The target is the P-II family nitrogen regulator from Cyanophyceae.

Target sequence: MKKIEAIVPADNLALVETALANAEIINMTVSTVRTYNRQMRQVQRYRGVEFTTNLMSQLKVEIVVENSQVDLLVVKITDAIRTLELGEGKIFITPVEQAIRACPTEV

Starting binder, an 80-residue minibinder: DDDAELLKEKRIDIKNKKGEKYRINIYFYRGKNNGKIYYDAIIIVHHKETSQVSIIGGRSLKEAKKRALEEVKLIIKSIQ

In silico complex, binder last:
Amino acid sequence: MKKIEAIVPADNLALVETALANAEIINMTVSTVRTYNRQMRQVQRYRGVEFTTNLMSQLKVEIVVENSQVDLLVVKITDAIRTLELGEGKIFITPVEQAIRACPTEV
Amino acid sequence: DDDAELLKEKRIDIKNKKGEKYRINIYFYRGKNNGKIYYDAIIIVHHKETSQVSIIGGRSLKEAKKRALEEVKLIIKSIQ
Repeated sequence: MKKIEAIVPADNLALVETALANAEIINMTVSTVRTYNRQMRQVQRYRGVEFTTNLMSQLKVEIVVENSQVDLLVVKITDAIRTLELGEGKIFITPVEQAIRACPTEV
Repeated sequence: DDDAELLKEKRIDIKNKKGEKYRINIYFYRGKNNGKIYYDAIIIVHHKETSQVSIIGGRSLKEAKKRALEEVKLIIKSIQ
């Protein structure tokens, strides 16, 4: 098994979700991440104060899939990122030794 | 609606100080989205059972190449 971690702009999330749903991937974890880019400065506002930062807010989508699905899913995620103008992203593919489901106990 | 055309590809084989092998594939594309032409680079780094894919866009082929070259330099520096 492999874990795919895709770091994508927030604007791309809906396209990535659609691409994964079309591949019958029903479980994913989405988290907010800040990424550092020394070549990009962003003006941000908080409570009326403007400041410049090299940190970008992006989303991380994580899925665990069979080895045979990896190539197809990477293509689909890449295409979802590329359909927006100036799309950028990173995808990490790492082996997973075990995936163990923790079943909740109903009381 | 969108077909990305592969314009060029490159391969770099490199080893780190410990002798571990890395393969970097770089693909340059021209595509069309909503009638607008875009350019991007796909950088794939392979090491053992892991891979890293970087997708780097540009408004021109020159911009995409420049940004991709900068990324490849960082990748090579991190390997060595």

All structures and effects described here come from computation, and none has been measured by experiment.

Trial 1 makes the change Q52→Y in the starting binder, which is the current lead. Binding to the target under this change is predicted to be greatly impaired. Q52 sits in the binder's fourth strand, which pairs with a target strand, and rests against target F92. With tyrosine there, the complex can no longer be modelled reliably. An aromatic ring might seem a natural partner for phenylalanine, but this site may need the particular shape and flexibility of glutamine.

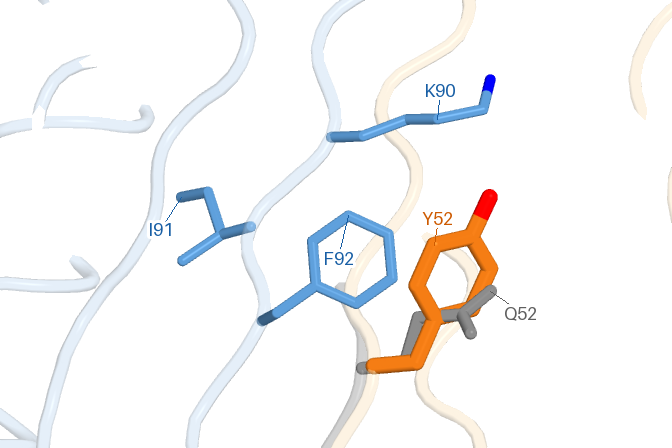
Binder Q52→Y beside target K90, I91 and F92, with the old side chain in gray, the new one in orange and target residues in blue. Each close-up shows one of several predicted models, with close polar atoms joined by dashes; the text follows the consensus of the predictions, so the two can differ.

In trial 2, T50→F + E70→K is predicted to be highly detrimental to binding. Binder T50, in the fourth strand, lies against target T94, while E70, in the binder's helix, only grazes target Q39. The variant has no dependable placement on the target. Either the bulky ring or the reversed charge could be responsible, and the trial does not separate them.

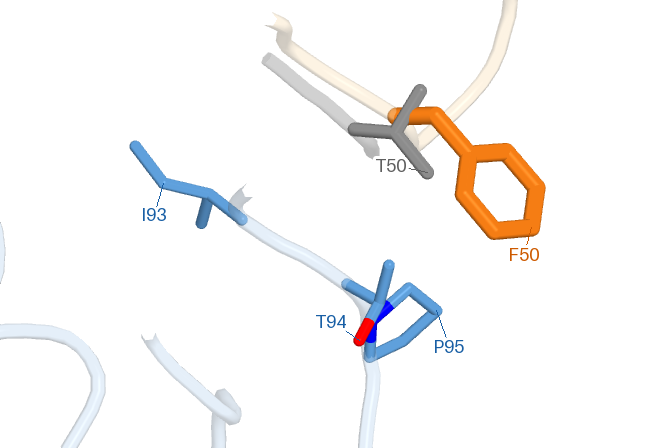
Binder T50→F with target I93, T94 and P95.

The E49→F + L74→V variant of trial 3 is predicted to be a much weaker binder than the current lead. E49, in a binder loop, forms a salt bridge with target K2 and touches target P95, and L74, in the binder's helix, meets target R38. Phenylalanine cannot make the salt bridge and valine has less reach than leucine, but the modelled complex is too uncertain to show which matters.

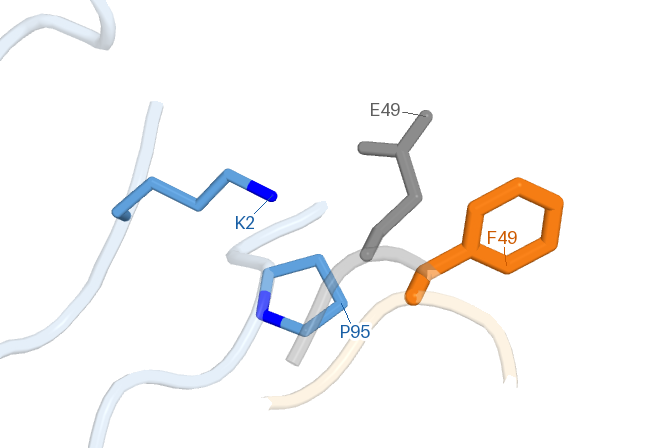
Binder E49→F with target K2 and P95.

Trial 4 is R67→M. Judged against the current lead, it confers diminished predicted binding. From the binder's helix, R67 lies along target E88 and forms a salt bridge with it. Methionine keeps a long, flexible side chain but has no charge, and the binder's position becomes uncertain. This suggests that the charge pair matters and that length alone cannot replace it.

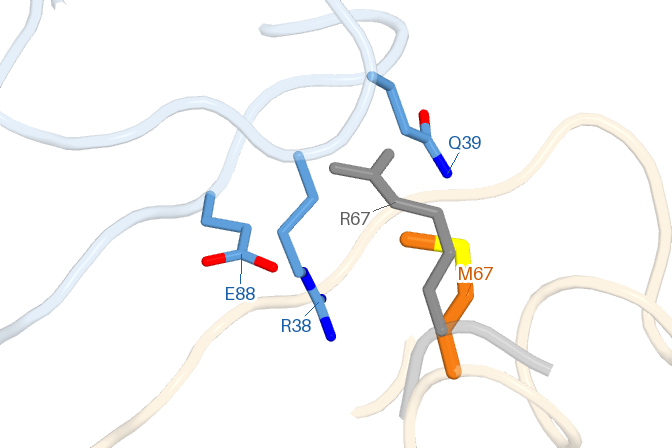
Binder R67→M with target R38, Q39 and E88.

Following E71→N in trial 5, the binder is expected to bind the target more weakly. E71, one helical turn from binder R67, makes a salt bridge with target K90. Asparagine is shorter and neutral, and no trustworthy complex emerges with it. The likely cost is again a lost charge pair between the binder's helix and the target strand.

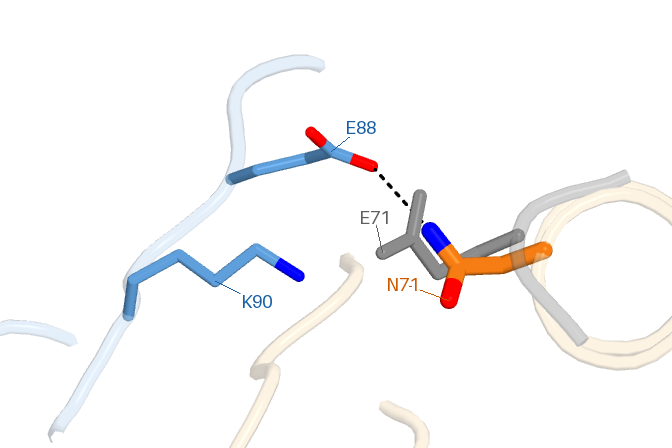
Binder E71→N with target E88 and K90.

In trial 6, binding under Q52→N + R59→Q is predicted to be severely impaired. In the current lead, Q52 contacts target F92 and the loop residue R59 leans on target L86. Both side chains get shorter, and the variant cannot be placed with confidence. Given trial 1, losing Q52 is a plausible cause, though R59→Q may contribute.

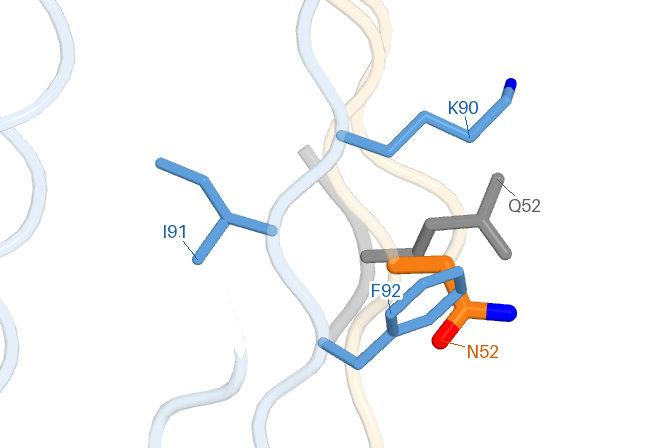
Binder Q52→N with target K90, I91 and F92.

Trial 7 is R59→Y + L74→I. For predicted binding, the pair is about neutral. Binder position 59 trades its contact with target L86 for one with target E85, and I74 does not keep the contact that L74 makes with target R38. Neither original side chain appears essential, although the two effects could offset each other. The starting binder remains the current lead.

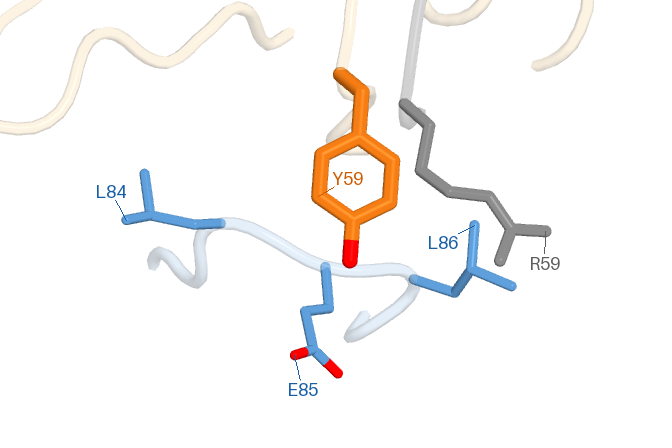
Binder R59→Y with target L84, E85 and L86.

In trial 8, the V53→L variant is modelled as a far weaker binder than the current lead. V53 lies in the middle of the binder's pairing strand, where it shares a backbone hydrogen bond with target I91 and also nestles against that residue. Leucine leaves the binding arrangement unresolved. It is less suited to strands than the β-branched valine, but the contacts do not explain so large a loss.

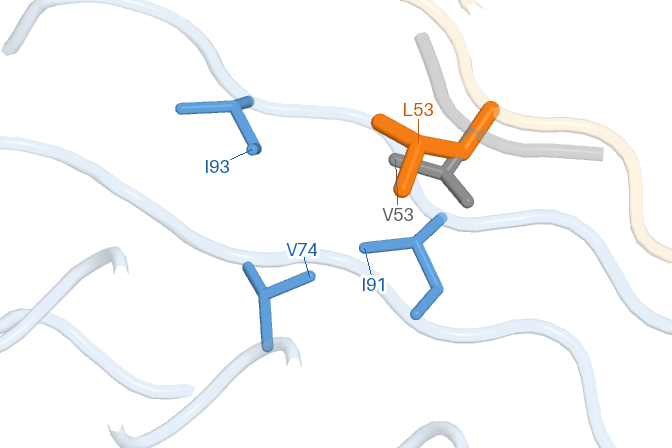
Binder V53→L with target V74, I91 and I93.

Trial 9 is E49→D + I55→A. Judged against the current lead, it confers greatly diminished predicted binding. Binder I55 fits among target T78, I81, G89 and I91, between a helix and a strand, and its backbone hydrogen-bonds to G89. Alanine would leave much of that space empty, while aspartate would shorten the binder's reach toward target K2. Lost nonpolar packing is a reasonable guess, but the changes come together and yield no reliable complex.

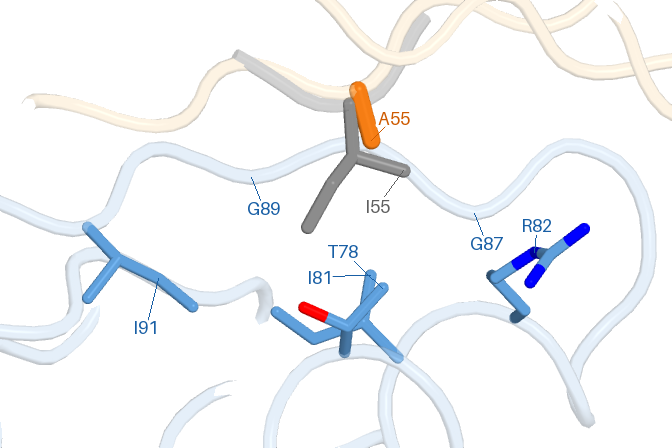
Binder I55→A, laid onto the earlier design's pose, with target T78, I81, R82, G87, G89 and I91.

Following D2→L + Y39→F in trial 10, the binder is predicted to bind more strongly. D2, in the binder's first strand, has no lasting contact with the target, whereas L2 settles against R82 and T83 on the target helix. Binder position 39, in the third strand, makes no steady contact before or after, and binder Y38 stops packing against target R82. Leucine covering the nonpolar parts of arginine and threonine could explain the gain, but an effect of F39 within the binder cannot be excluded. Both changes are carried into the new current lead.

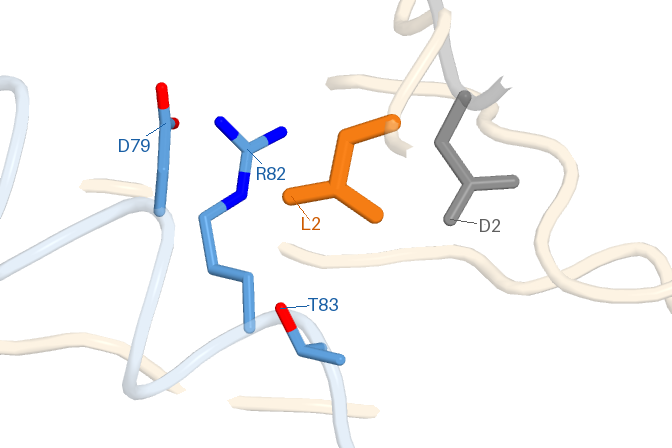
Binder D2→L with target D79, R82 and T83.

In trial 11, binding under L2→F + K36→R + I55→M is predicted to be impaired. Binder F2 touches target D79 and R82 instead of R82 and T83, and R36 keeps the salt bridge that K36 makes with target E85. M55 retains the backbone bond to target G89, but its packing shifts from target G89 and I91 toward R82. Elsewhere, binder Y38 replaces Y29 against target R82, and binder E49 gains a backbone hydrogen bond to target K2. Methionine may fill the groove less well than isoleucine, though no single change can be blamed.

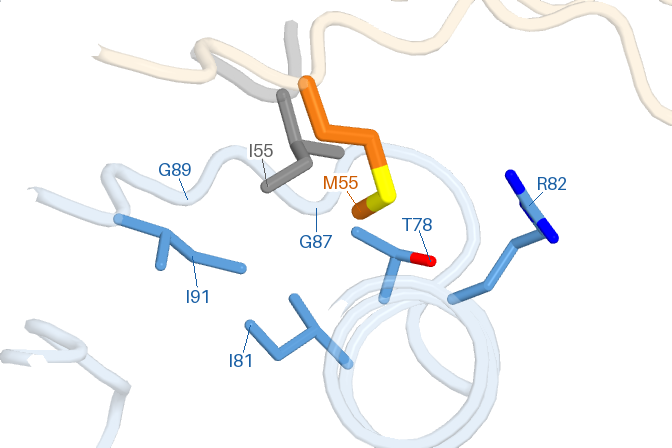
Binder I55→M with target T78, I81, R82, G87, G89 and I91.

Trial 12 is S51→F + Q52→Y + G57→Q, all in the binder's fourth strand. For binding, the set is computed to be strongly detrimental. In the current lead, S51 makes a backbone hydrogen bond with target I93, Q52 meets target F92, and G57 brushes target L86, G87 and E88. No credible complex is found with the three larger side chains. Q52→Y alone has a similar effect in trial 1, so little can be concluded about the other two.

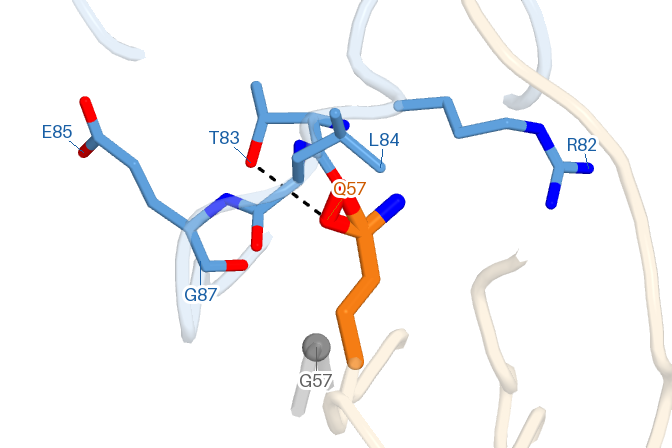
Binder G57→Q with target R82, T83, L84, E85 and G87.

The V53→W variant of trial 13 is about the same as the current lead in predicted binding. Tryptophan keeps the backbone bond and packing with target I91 and also reaches target V74 and I93. Meanwhile, binder K36 loses its packing against target E85, and binder E49 its salt bridge with target K2, so gains and losses may cancel. Since so large a ring fits, size alone cannot explain the leucine result in trial 8. The change is not kept.

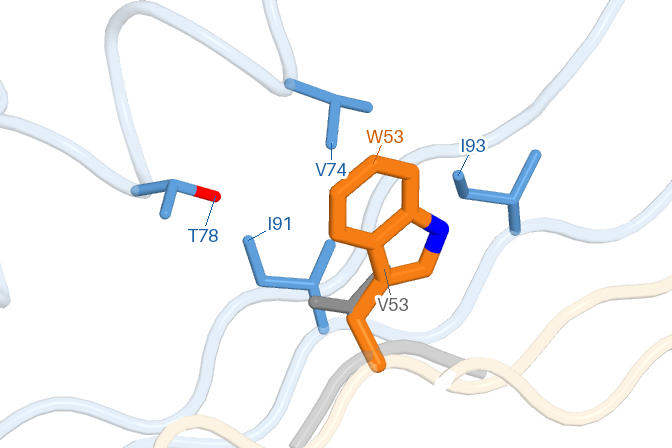
Binder V53→W with target V74, T78, I91 and I93.

Trial 14 is A4→S. Judged against the current lead, it confers improved predicted binding. A4, in the binder's first strand, makes only glancing contact with target R82, whereas serine forms a hydrogen bond with it. The hydroxyl probably helps by giving the arginine a polar partner while adding very little bulk. S4 joins L2 and F39 in the current lead.

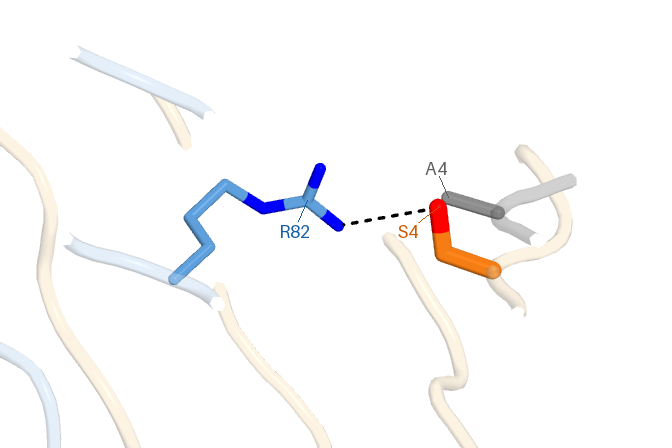
Binder A4→S with target R82.

Following G57→I in trial 15, the binder is expected to bind much more weakly. G57, near the end of the pairing strand, lightly touches target G87 and E88. Isoleucine instead contacts target R82 and E85, and binder S51 and I55 gain packing against target I93 and G89 respectively. These added contacts do not explain the loss. One possibility is that glycine, having no side chain, lets the backbone follow the target strand in a way that a bulky residue cannot.

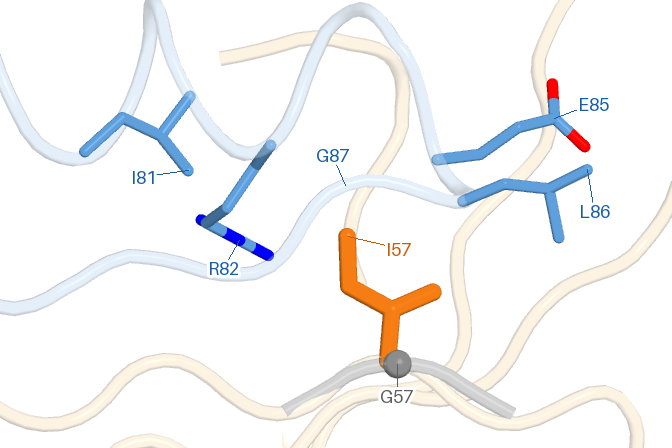
Binder G57→I with target I81, R82, E85, L86 and G87.

In trial 16, binding under N34→R + Y38→F + G58→R is predicted to be improved. G58, in the binder's fourth strand, has no stable target contact, but R58 forms a salt bridge with target E88, already the partner of binder R67. In the third strand, Y38→F gives up a hydrogen bond to the backbone of target R82 and rests against target E85. Binder loop position 34 makes no steady contact either way. Binder N33 also gains a hydrogen bond and packing with target E85, and I55 gains packing with target I91. The extra charge pair and the closer fit around E85 may both help, but neither is tested alone. All three changes enter the current lead.

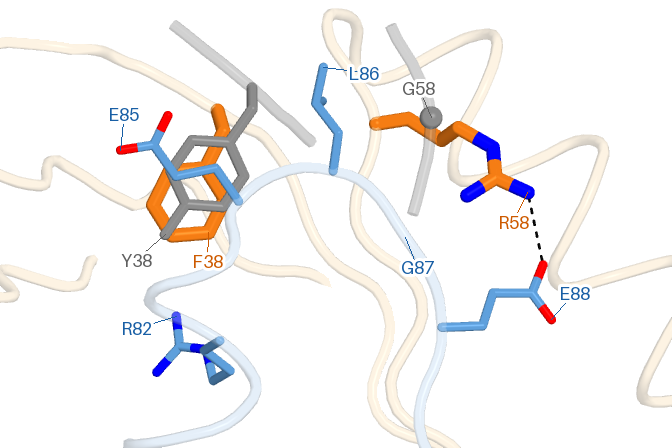
Binder G58→R and Y38→F with target R82, E85, L86, G87 and E88.

In trial 17, N33→S + R58→Q + E71→F is predicted to be very detrimental to binding. N33, in the binder's second strand, hydrogen-bonds to target E85 and the backbone of target T83, while binder R58 and E71 form salt bridges with target E88 and K90 respectively. The changes shorten the first side chain and remove both charges, and the variant finds no well-defined position. Losing several polar links at once is a likely cause, in keeping with trial 5.

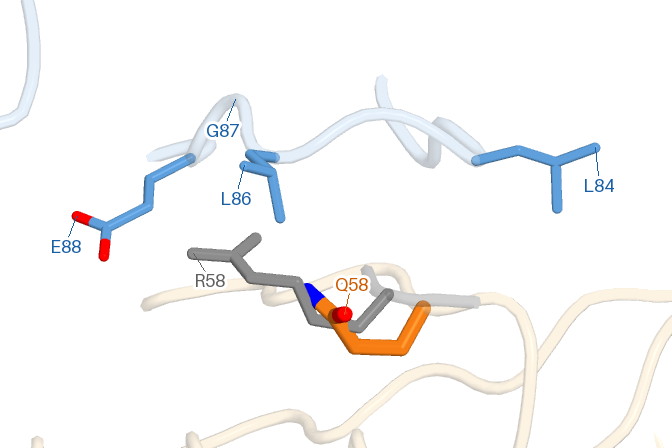
Binder R58→Q with target L84, L86, G87 and E88.

The K36→Y + V53→N variant of trial 18 is predicted to be a far weaker binder than the current lead. Binder K36 lies against target E85, but Y36 holds no steady contact, and the nearby binder N33 loses its links to target T83 and E85. N53 keeps the backbone bond and contact with target I91, yet puts a polar amide on a nonpolar surface. Either disturbance could account for the result, and neither change is kept.

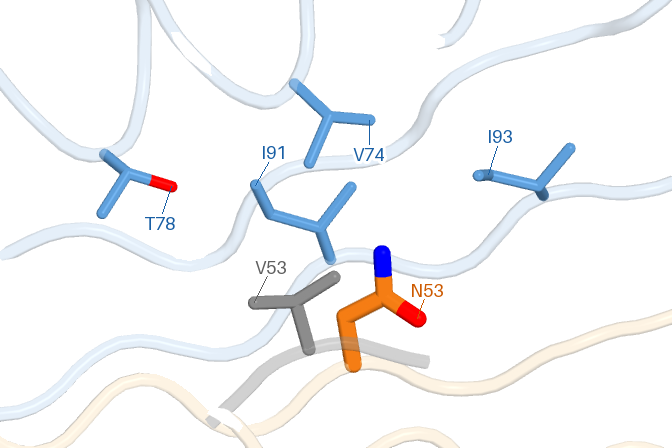
Binder V53→N with target V74, T78, I91 and I93.

The best design overall is that of trial 16. It carries D2→L + A4→S + N34→R + Y38→F + Y39→F + G58→R and is predicted to bind far better than the starting binder.

Final sequence: DLDSELLKEKRIDIKNKKGEKYRINIYFYRGKNRGKIFFDAIIIVHHKETSQVSIIGRRSLKEAKKRALEEVKLIIKSIQ

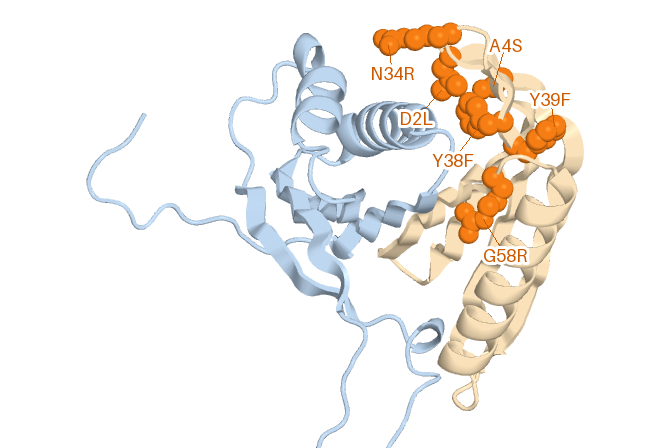
The whole final complex, with the target in pale blue, the binder in pale orange and side chains that differ from the start as orange spheres.

The predictions favor a binder strand that pairs with the target's, through backbone hydrogen bonds from binder S51, V53, I55 and G57 to target I93, I91, G89 and G87 respectively. Along it, they favor glutamine at 52 against target F92, isoleucine at 55 in the groove by target I81 and I91, and glycine at 57. Position 53 accepts valine or tryptophan but not leucine, so being nonpolar is not enough there.

Around that strand, the predictions favor complementary charges: arginine at binder 67, and probably 58, for target E88, and glutamate at 71 for target K90. Target R82 is met by packing from binder L2, Y29 and I42, a small hydrogen-bonding side chain at S4, and a salt bridge from D40. Target E85 is held by binder N33, K36 and F38.

They disfavor neutralizing binder R67 or E71, replacing Q52, and putting bulk at G57. Less certainly, since these changes come only in combinations, they also disfavor alanine or methionine at 55, a polar residue at 53, and disturbing the contacts around target E85.